Biochemist: The target is a minor capsid protein, or possibly one domain of it: MEDLQDVYCKVAAKSMDNPFKPGSVYKYSKDLNLVYDADGIPHTLGTFENHGPLEAHVDYFDAKSPVLAMFVEV

The starting binder is an antibody Fv, numbered sequentially along each chain: VH: QVQLVQSGAEVKKTGSSVKVSCKASGYNFNSFFVHWVRQAPGQALEWMGHFAVSSDSPKYNDKFKGRVTLTVDRSMSTAYMELSSLRSEDTAMYYCKTIHDDLEYWGQGTMVTVSS VL: DIVMTQSPDSLAVSLGERATINCKSSQSLYDKSLQINFLTWYQQKPGQPPKLLIYWASNRESGVPDRFSGSGSGTDFTLTISSLQAEDVAVYYCQNDYTLVLTFGQGTKVEIK

Folding the sequences together gives this model.
Amino acid sequence: MEDLQDVYCKVAAKSMDNPFKPGSVYKYSKDLNLVYDADGIPHTLGTFENHGPLEAHVDYFDAKSPVLAMFVEV
Amino acid sequence: QVQLVQSGAEVKKTGSSVKVSCKASGYNFNSFFVHWVRQAPGQALEWMGHFAVSSDSPKYNDKFKGRVTLTVDRSMSTAYMELSSLRSEDTAMYYCKTIHDDLEYWGQGTMVTVSS
Amino acid sequence: DIVMTQSPDSLAVSLGERATINCKSSQSLYDKSLQINFLTWYQQKPGQPPKLLIYWASNRESGVPDRFSGSGSGTDFTLTISSLQAEDVAVYYCQNDYTLVLTFGQGTKVEIK
Repeated sequence: MEDLQDVYCKVAAKSMDNPFKPGSVYKYSKDLNLVYDADGIPHTLGTFENHGPLEAHVDYFDAKSPVLAMFVEV
Repeated sequence: QVQLVQSGAEVKKTGSSVKVSCKASGYNFNSFFVHWVRQAPGQALEWMGHFAVSSDSPKYNDKFKGRVTLTVDRSMSTAYMELSSLRSEDTAMYYCKTIHDDLEYWGQGTMVTVSS
Repeated sequence: DIVMTQSPDSLAVSLGERATINCKSSQSLYDKSLQINFLTWYQQKPGQPPKLLIYWASNRESGVPDRFSGSGSGTDFTLTISSLQAEDVAVYYCQNDYTLVLTFGQGTKVEIK
């Protein structure tokens, strides 16, 4: 099994269908670039910059789409 | 819905240890992330450390020089802060705090009084 | 660690007058992608835990009177009480909320002149 690390949800878009809650900790695969929600469903982080925040976007394939959630490494 | 309930006040002698509990309810404890903060009478708030339950992982403020130990009991949904080698300067109100679903929650506080 | 420095340490203001509290961080609390400043203001009255007033530098928490406002960006932040009321006598703290290593300003005690 790939090593998973903890990430902390700092911000989540306010939506009834947002699987991420600010203040909660989630598992993150750096190798696969995936964050797993509370139900174990993977979400690809859509925007990476070196030393930048870990962000999932509403549309993974569109880095200009709104941020779904932003995470900080624990 | 989320509630943090802390253990009662403690009176301790210098050189002893204290262990403060913080029971969480209304929350999925496996995703719980708790901060411990203290405040000496008339003084500023001071961060002691945090604990991420999912990784069983603490982080400490180096100011305490290894005197702080943070743990959890998953079966009781309870976080613990132990401070060893107590000094009179450790007399303070001790708080646990968390954020859940974008809302901030504080425990009611635990007064620890250290006397010789 | 991000060092938070408040000024002044204490402030005496007449009822109905403006109180201004400054907070400076040793590093920027601004996130460019989200356009959020991760700075929190607390009010604390004796015998109580801190009460959240302002999050993200300028957003009032629910139930906080509109005489409280926050402003600033990056490293320089201000809490303003536009018309001081008797119930506003308290100590006010700024907090770094950018990292998971929380740091607090030393506090500003606000009193009635």

Where does it sit?

Structural biologist: On target strands carrying Y8, V11, V25 and M70 alongside charged D6, K10 and E55, and on loops bearing K14, K21, P22 and V74. All structures and binding changes here come from computation, not measurement. Each mutant is built on the best design so far, the incumbent, and compared with it.

Biochemist: What does VL Y30L do?

Structural biologist: It is predicted to be neutral. Neither tyrosine nor leucine at this CDR-L1 position touches the target consistently, so the starting design stays.

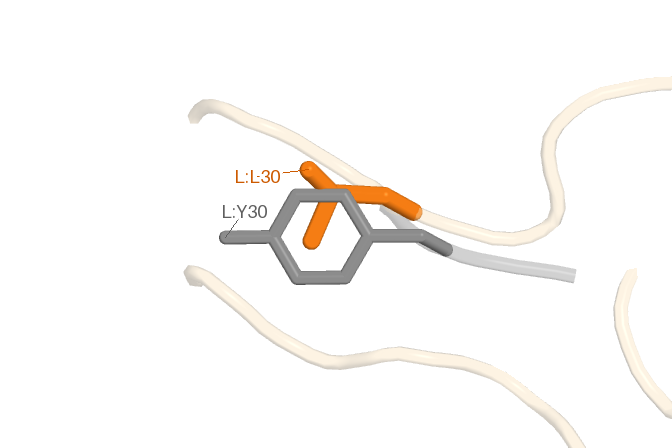
VL Y30L, with no target residue near enough to draw; close-ups show old side chains in gray, new ones in orange and target residues in blue. Each close-up shows one of several predicted models, with close polar atoms joined by dashes; the discussion ignores those that don't recur across predictions.

Biochemist: And VH D101T with VL Y98F?

Structural biologist: Computed binding goes down sharply. In CDR-H3, D101 rests against target K21 and forms a backbone hydrogen bond with P22, while Y98 in CDR-L3 only grazes target K10. The mutant has no reliable placement, and neither substitution can be blamed individually.

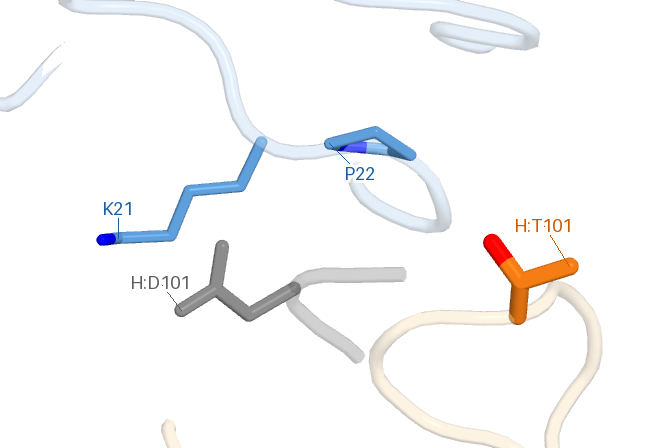
VH D101T overlaid on the incumbent's pose, beside target K21 and P22.

Biochemist: What about VH S54M plus S55R?

Structural biologist: That is a far poorer predicted binder. Both CDR-H2 serines hydrogen-bond to target D6. Arginine might seem a natural partner for aspartate, but no trustworthy complex emerges, perhaps because long side chains cannot reproduce that close fit.

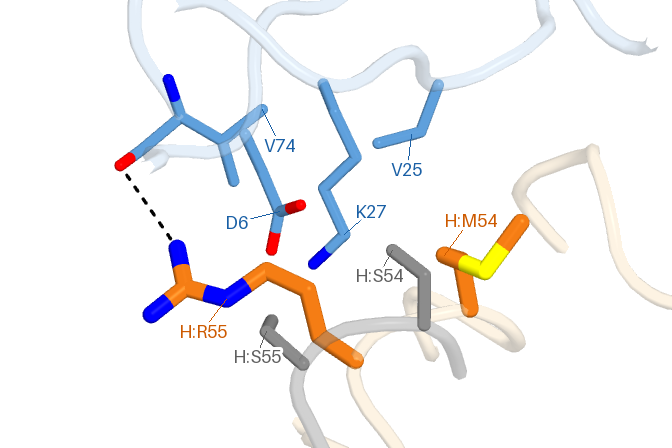
VH S54M and S55R with target D6, V25, K27 and V74.

Biochemist: How does VH D102E with VL F38V fare?

Structural biologist: The pair is predicted to be very harmful. D102 forms a salt bridge with target K14 and holds P22 through packing and a backbone hydrogen bond. F38, in CDR-L1, covers target K10, V11 and M70. The new pose is uncertain; lengthening the acid or losing the ring could be responsible.

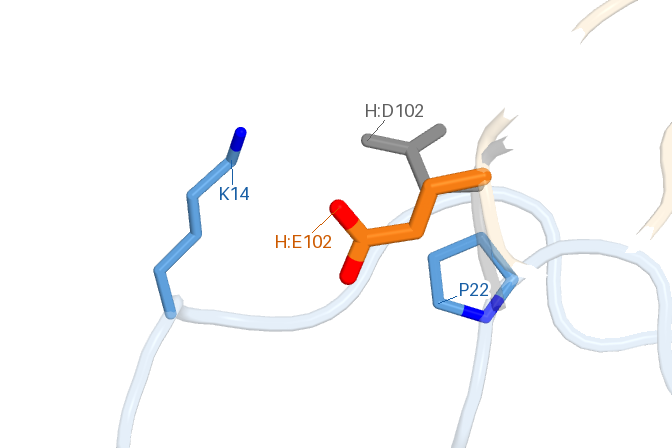
VH D102E with target K14 and P22.

Biochemist: Suppose we take VL S33N?

Structural biologist: It is predicted to be harmless, with no gain. The CDR-L1 serine hydrogen-bonds to target E55, whereas asparagine simply leans against it, so that bond appears replaceable. Serine stays.

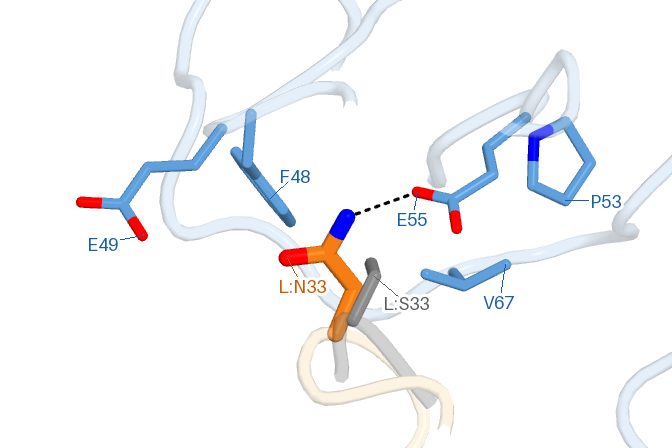
VL S33N among target F48, E49, P53, E55 and V67.

Biochemist: And VL L100F?

Structural biologist: Computed binding goes down steeply. This CDR-L3 leucine nestles against target Y8 and V74. With phenylalanine the antibody cannot be placed reliably, suggesting that a rigid ring fits poorly here despite being hydrophobic.

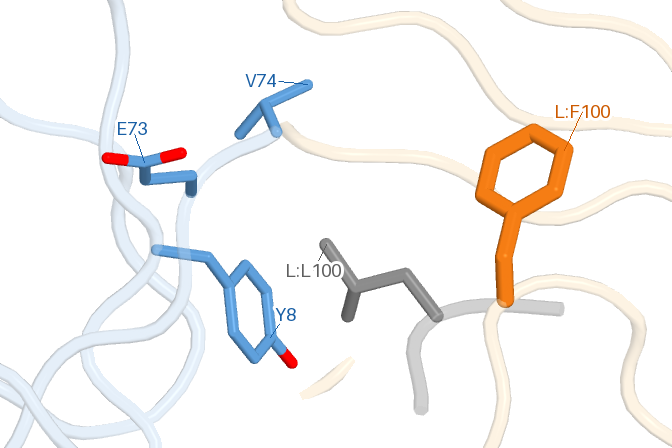
VL L100F overlaid on the incumbent's pose, near target Y8, E73 and V74.

Biochemist: What happens with VH F33L?

Structural biologist: It is predicted to be helpful and becomes the incumbent. In CDR-H1, leucine meets target Y8, V25 and V74, just as phenylalanine does. The contacts alone don't explain the gain, though a smaller, more flexible side chain may settle more easily on this hydrophobic patch.

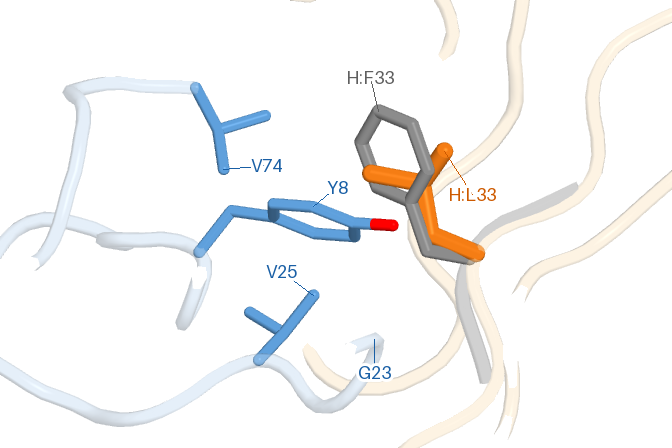
VH F33L with target Y8, G23, V25 and V74.

Biochemist: Then VL L34Y together with L100M?

Structural biologist: They are predicted to be strongly deleterious. Tyrosine keeps the CDR-L1 leucine's contacts with target V11, V67 and M70. Methionine keeps target Y8 and V72 but loses V74. VH H50 picks up V74, and VL S33 reaches target F48. The hydrophobic fit may be disturbed, but the substitutions' effects cannot be separated.

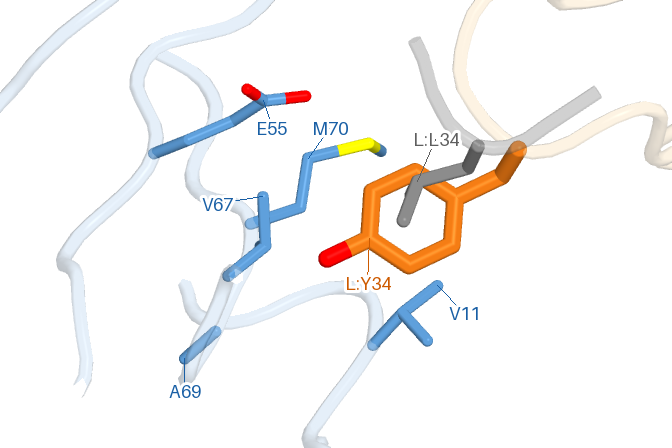
VL L34Y with target V11, E55, V67, A69 and M70.

Biochemist: What of VL D31E?

Structural biologist: Computed binding is essentially unchanged, so it is not adopted. The longer CDR-L1 side chain reaches target P53, and VL I36 gains contact with target V11, but either acid leaves a negative charge near target E55.

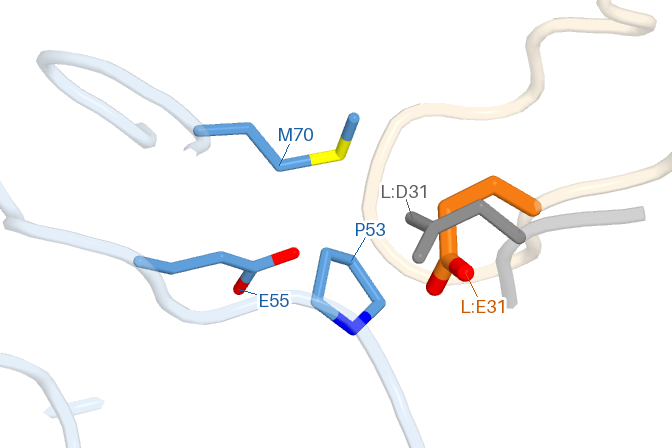
VL D31E with target P53, E55 and M70.

Biochemist: How about VH S55E and VL Y98H?

Structural biologist: This mutant is a poorer predicted binder. Glutamate gains a salt bridge to target K27, but replaces serine's hydrogen bond to D6 with a contact between like charges. Histidine, like tyrosine, only skims the target. Repulsion is a plausible cause, although the pairing leaves that unproven.

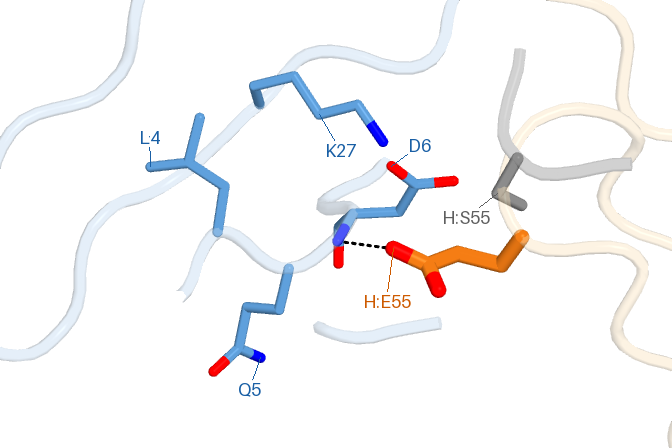
VH S55E with target L4, Q5, D6 and K27.

Biochemist: And VH A52F with S55K?

Structural biologist: Computed binding goes down a long way. A52, in CDR-H2, lightly brushes target D6, V25 and V74, and S55 hydrogen-bonds to D6. The enlarged pair gives no dependable pose, so crowding is only a guess.

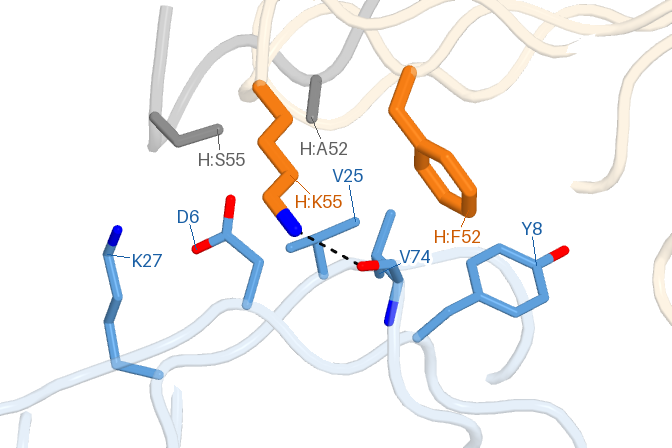
VH A52F and S55K with target D6, Y8, V25, K27 and V74.

Biochemist: What does VH S57T bring?

Structural biologist: It is predicted to be neutral and is left behind. Neither residue makes lasting contact from this part of CDR-H2, so the extra methyl probably has nothing to engage.

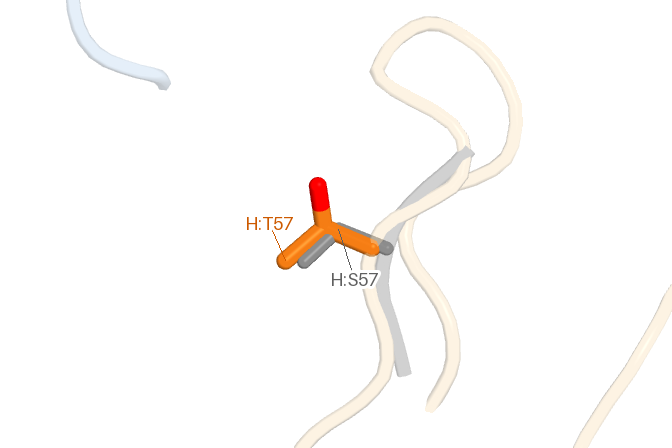
VH S57T, with no target residue near enough to draw.

Biochemist: What if VL S33G accompanies L100F?

Structural biologist: That combination is predicted to be severely harmful. Glycine removes the hydroxyl that bonds to target E55, and phenylalanine replaces the leucine lying against target Y8, V72 and V74. Placement is again unreliable. L100F alone has that effect in the starting design, so we learn little about glycine.

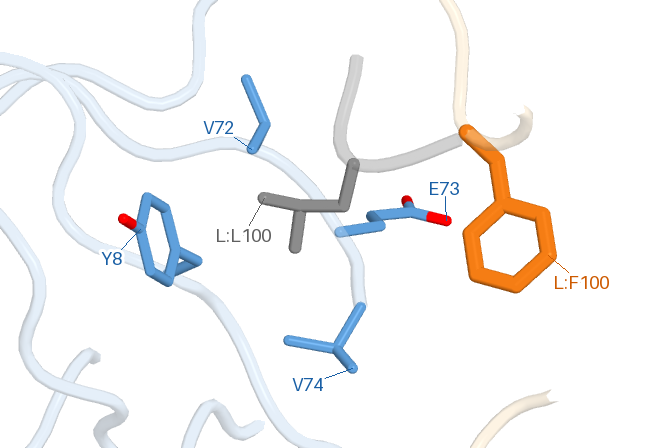
VL L100F overlaid on the incumbent's pose, near target Y8, V72, E73 and V74.

Biochemist: And VL D97Y?

Structural biologist: It is predicted to be deleterious. In CDR-L3, tyrosine keeps the backbone hydrogen bond to target K10 and adds packing and a hydrogen bond with Y8, but forfeits the K10 salt bridge. VH L33 also loses target V74, and VL F38 loses M70. The charge pair and original packing seem worth more than the new contacts.

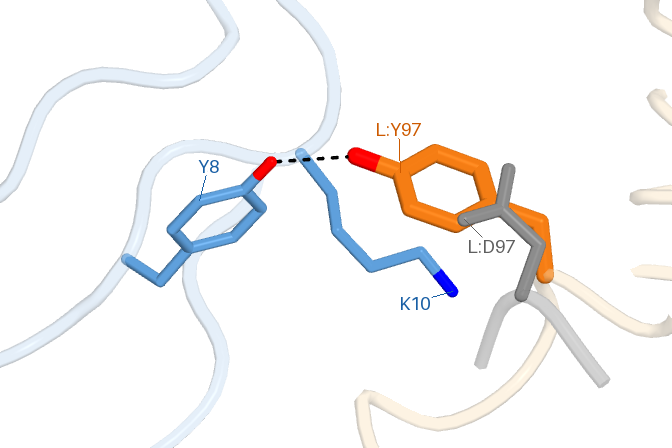
VL D97Y with target Y8 and K10.

Biochemist: What about VH V53P plus I99V?

Structural biologist: Computed binding goes up, making this the incumbent. Position 53 in CDR-H2 has no stable contact either way, and valine in CDR-H3 sits on target G23 as isoleucine does. VH S31 gains a backbone hydrogen bond to target S24, and VH F32 meets K21 and G23, while VH D102 loses its backbone bond to P22. The loops may be settling differently, but neither substitution can take sole credit.

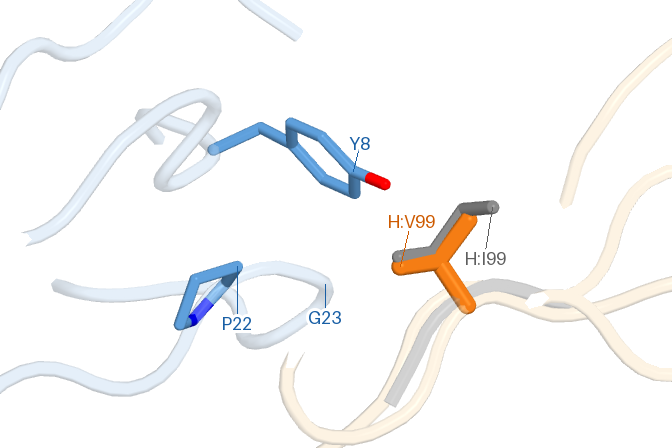
VH I99V with target Y8, P22 and G23.

Biochemist: And VH F32G with VL S33Q?

Structural biologist: This is a better predicted binder, and both substitutions are kept. Glutamine's longer reach lets it lie against target E55 and hydrogen-bond to both E55 and H57. Glycine gives up the CDR-H1 ring's packing on target K21, G23 and S24. VH D102 regains its bond to target P22, while VH S31 loses its bond to S24 and VH L33 loses its hold on G23 and V25. The glutamine's bonds may outweigh those losses, or removing the ring may itself help.

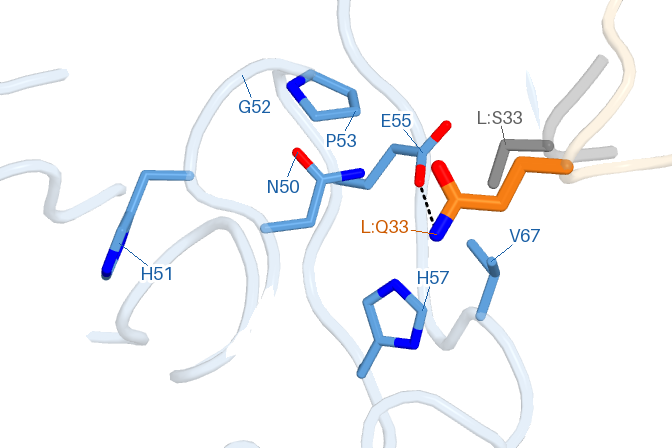
VL S33Q with target N50, H51, G52, P53, E55, H57 and V67.

Biochemist: Which design is best overall?

Structural biologist: The one carrying VH F32G, F33L, V53P and I99V with VL S33Q. It is a far better predicted binder than the start, with a confidently modelled interface: VH: QVQLVQSGAEVKKTGSSVKVSCKASGYNFNSGLVHWVRQAPGQALEWMGHFAPSSDSPKYNDKFKGRVTLTVDRSMSTAYMELSSLRSEDTAMYYCKTVHDDLEYWGQGTMVTVSS VL: DIVMTQSPDSLAVSLGERATINCKSSQSLYDKQLQINFLTWYQQKPGQPPKLLIYWASNRESGVPDRFSGSGSGTDFTLTISSLQAEDVAVYYCQNDYTLVLTFGQGTKVEIK

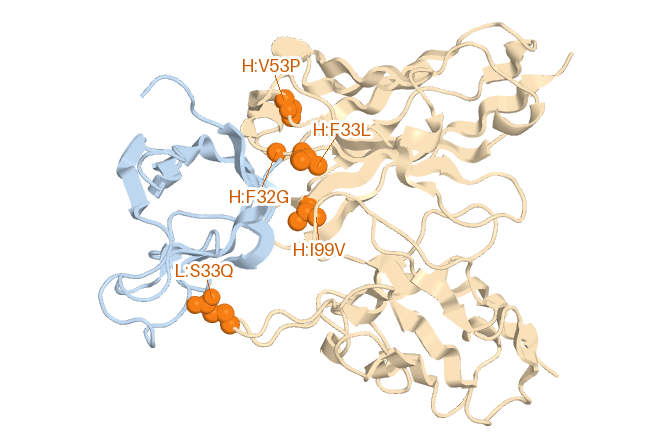
The final complex, with the target pale blue, the binder pale orange and side chains differing from the start as orange spheres.

Biochemist: So what does this target want?

Structural biologist: The predictions favor leucine over phenylalanine at VH 33 and VL 100, beside target Y8, and aspartate at VL 97, paired with target K10. The best design also keeps VH D102 against target K14, with VH D101 and D102 bonding to the P22 backbone, and covers target V11 with hydrophobic VL L34, I36, F38 and W56.

On evidence from paired substitutions, they favor glutamine at VL 33 for target E55 and H57, a compact valine at VH 99 over target G23, and serine at VH 55 beside target D6. They argue against a ring at VL 100, trading away the K10 salt bridge and, more tentatively, long charged side chains of either sign at VH 55.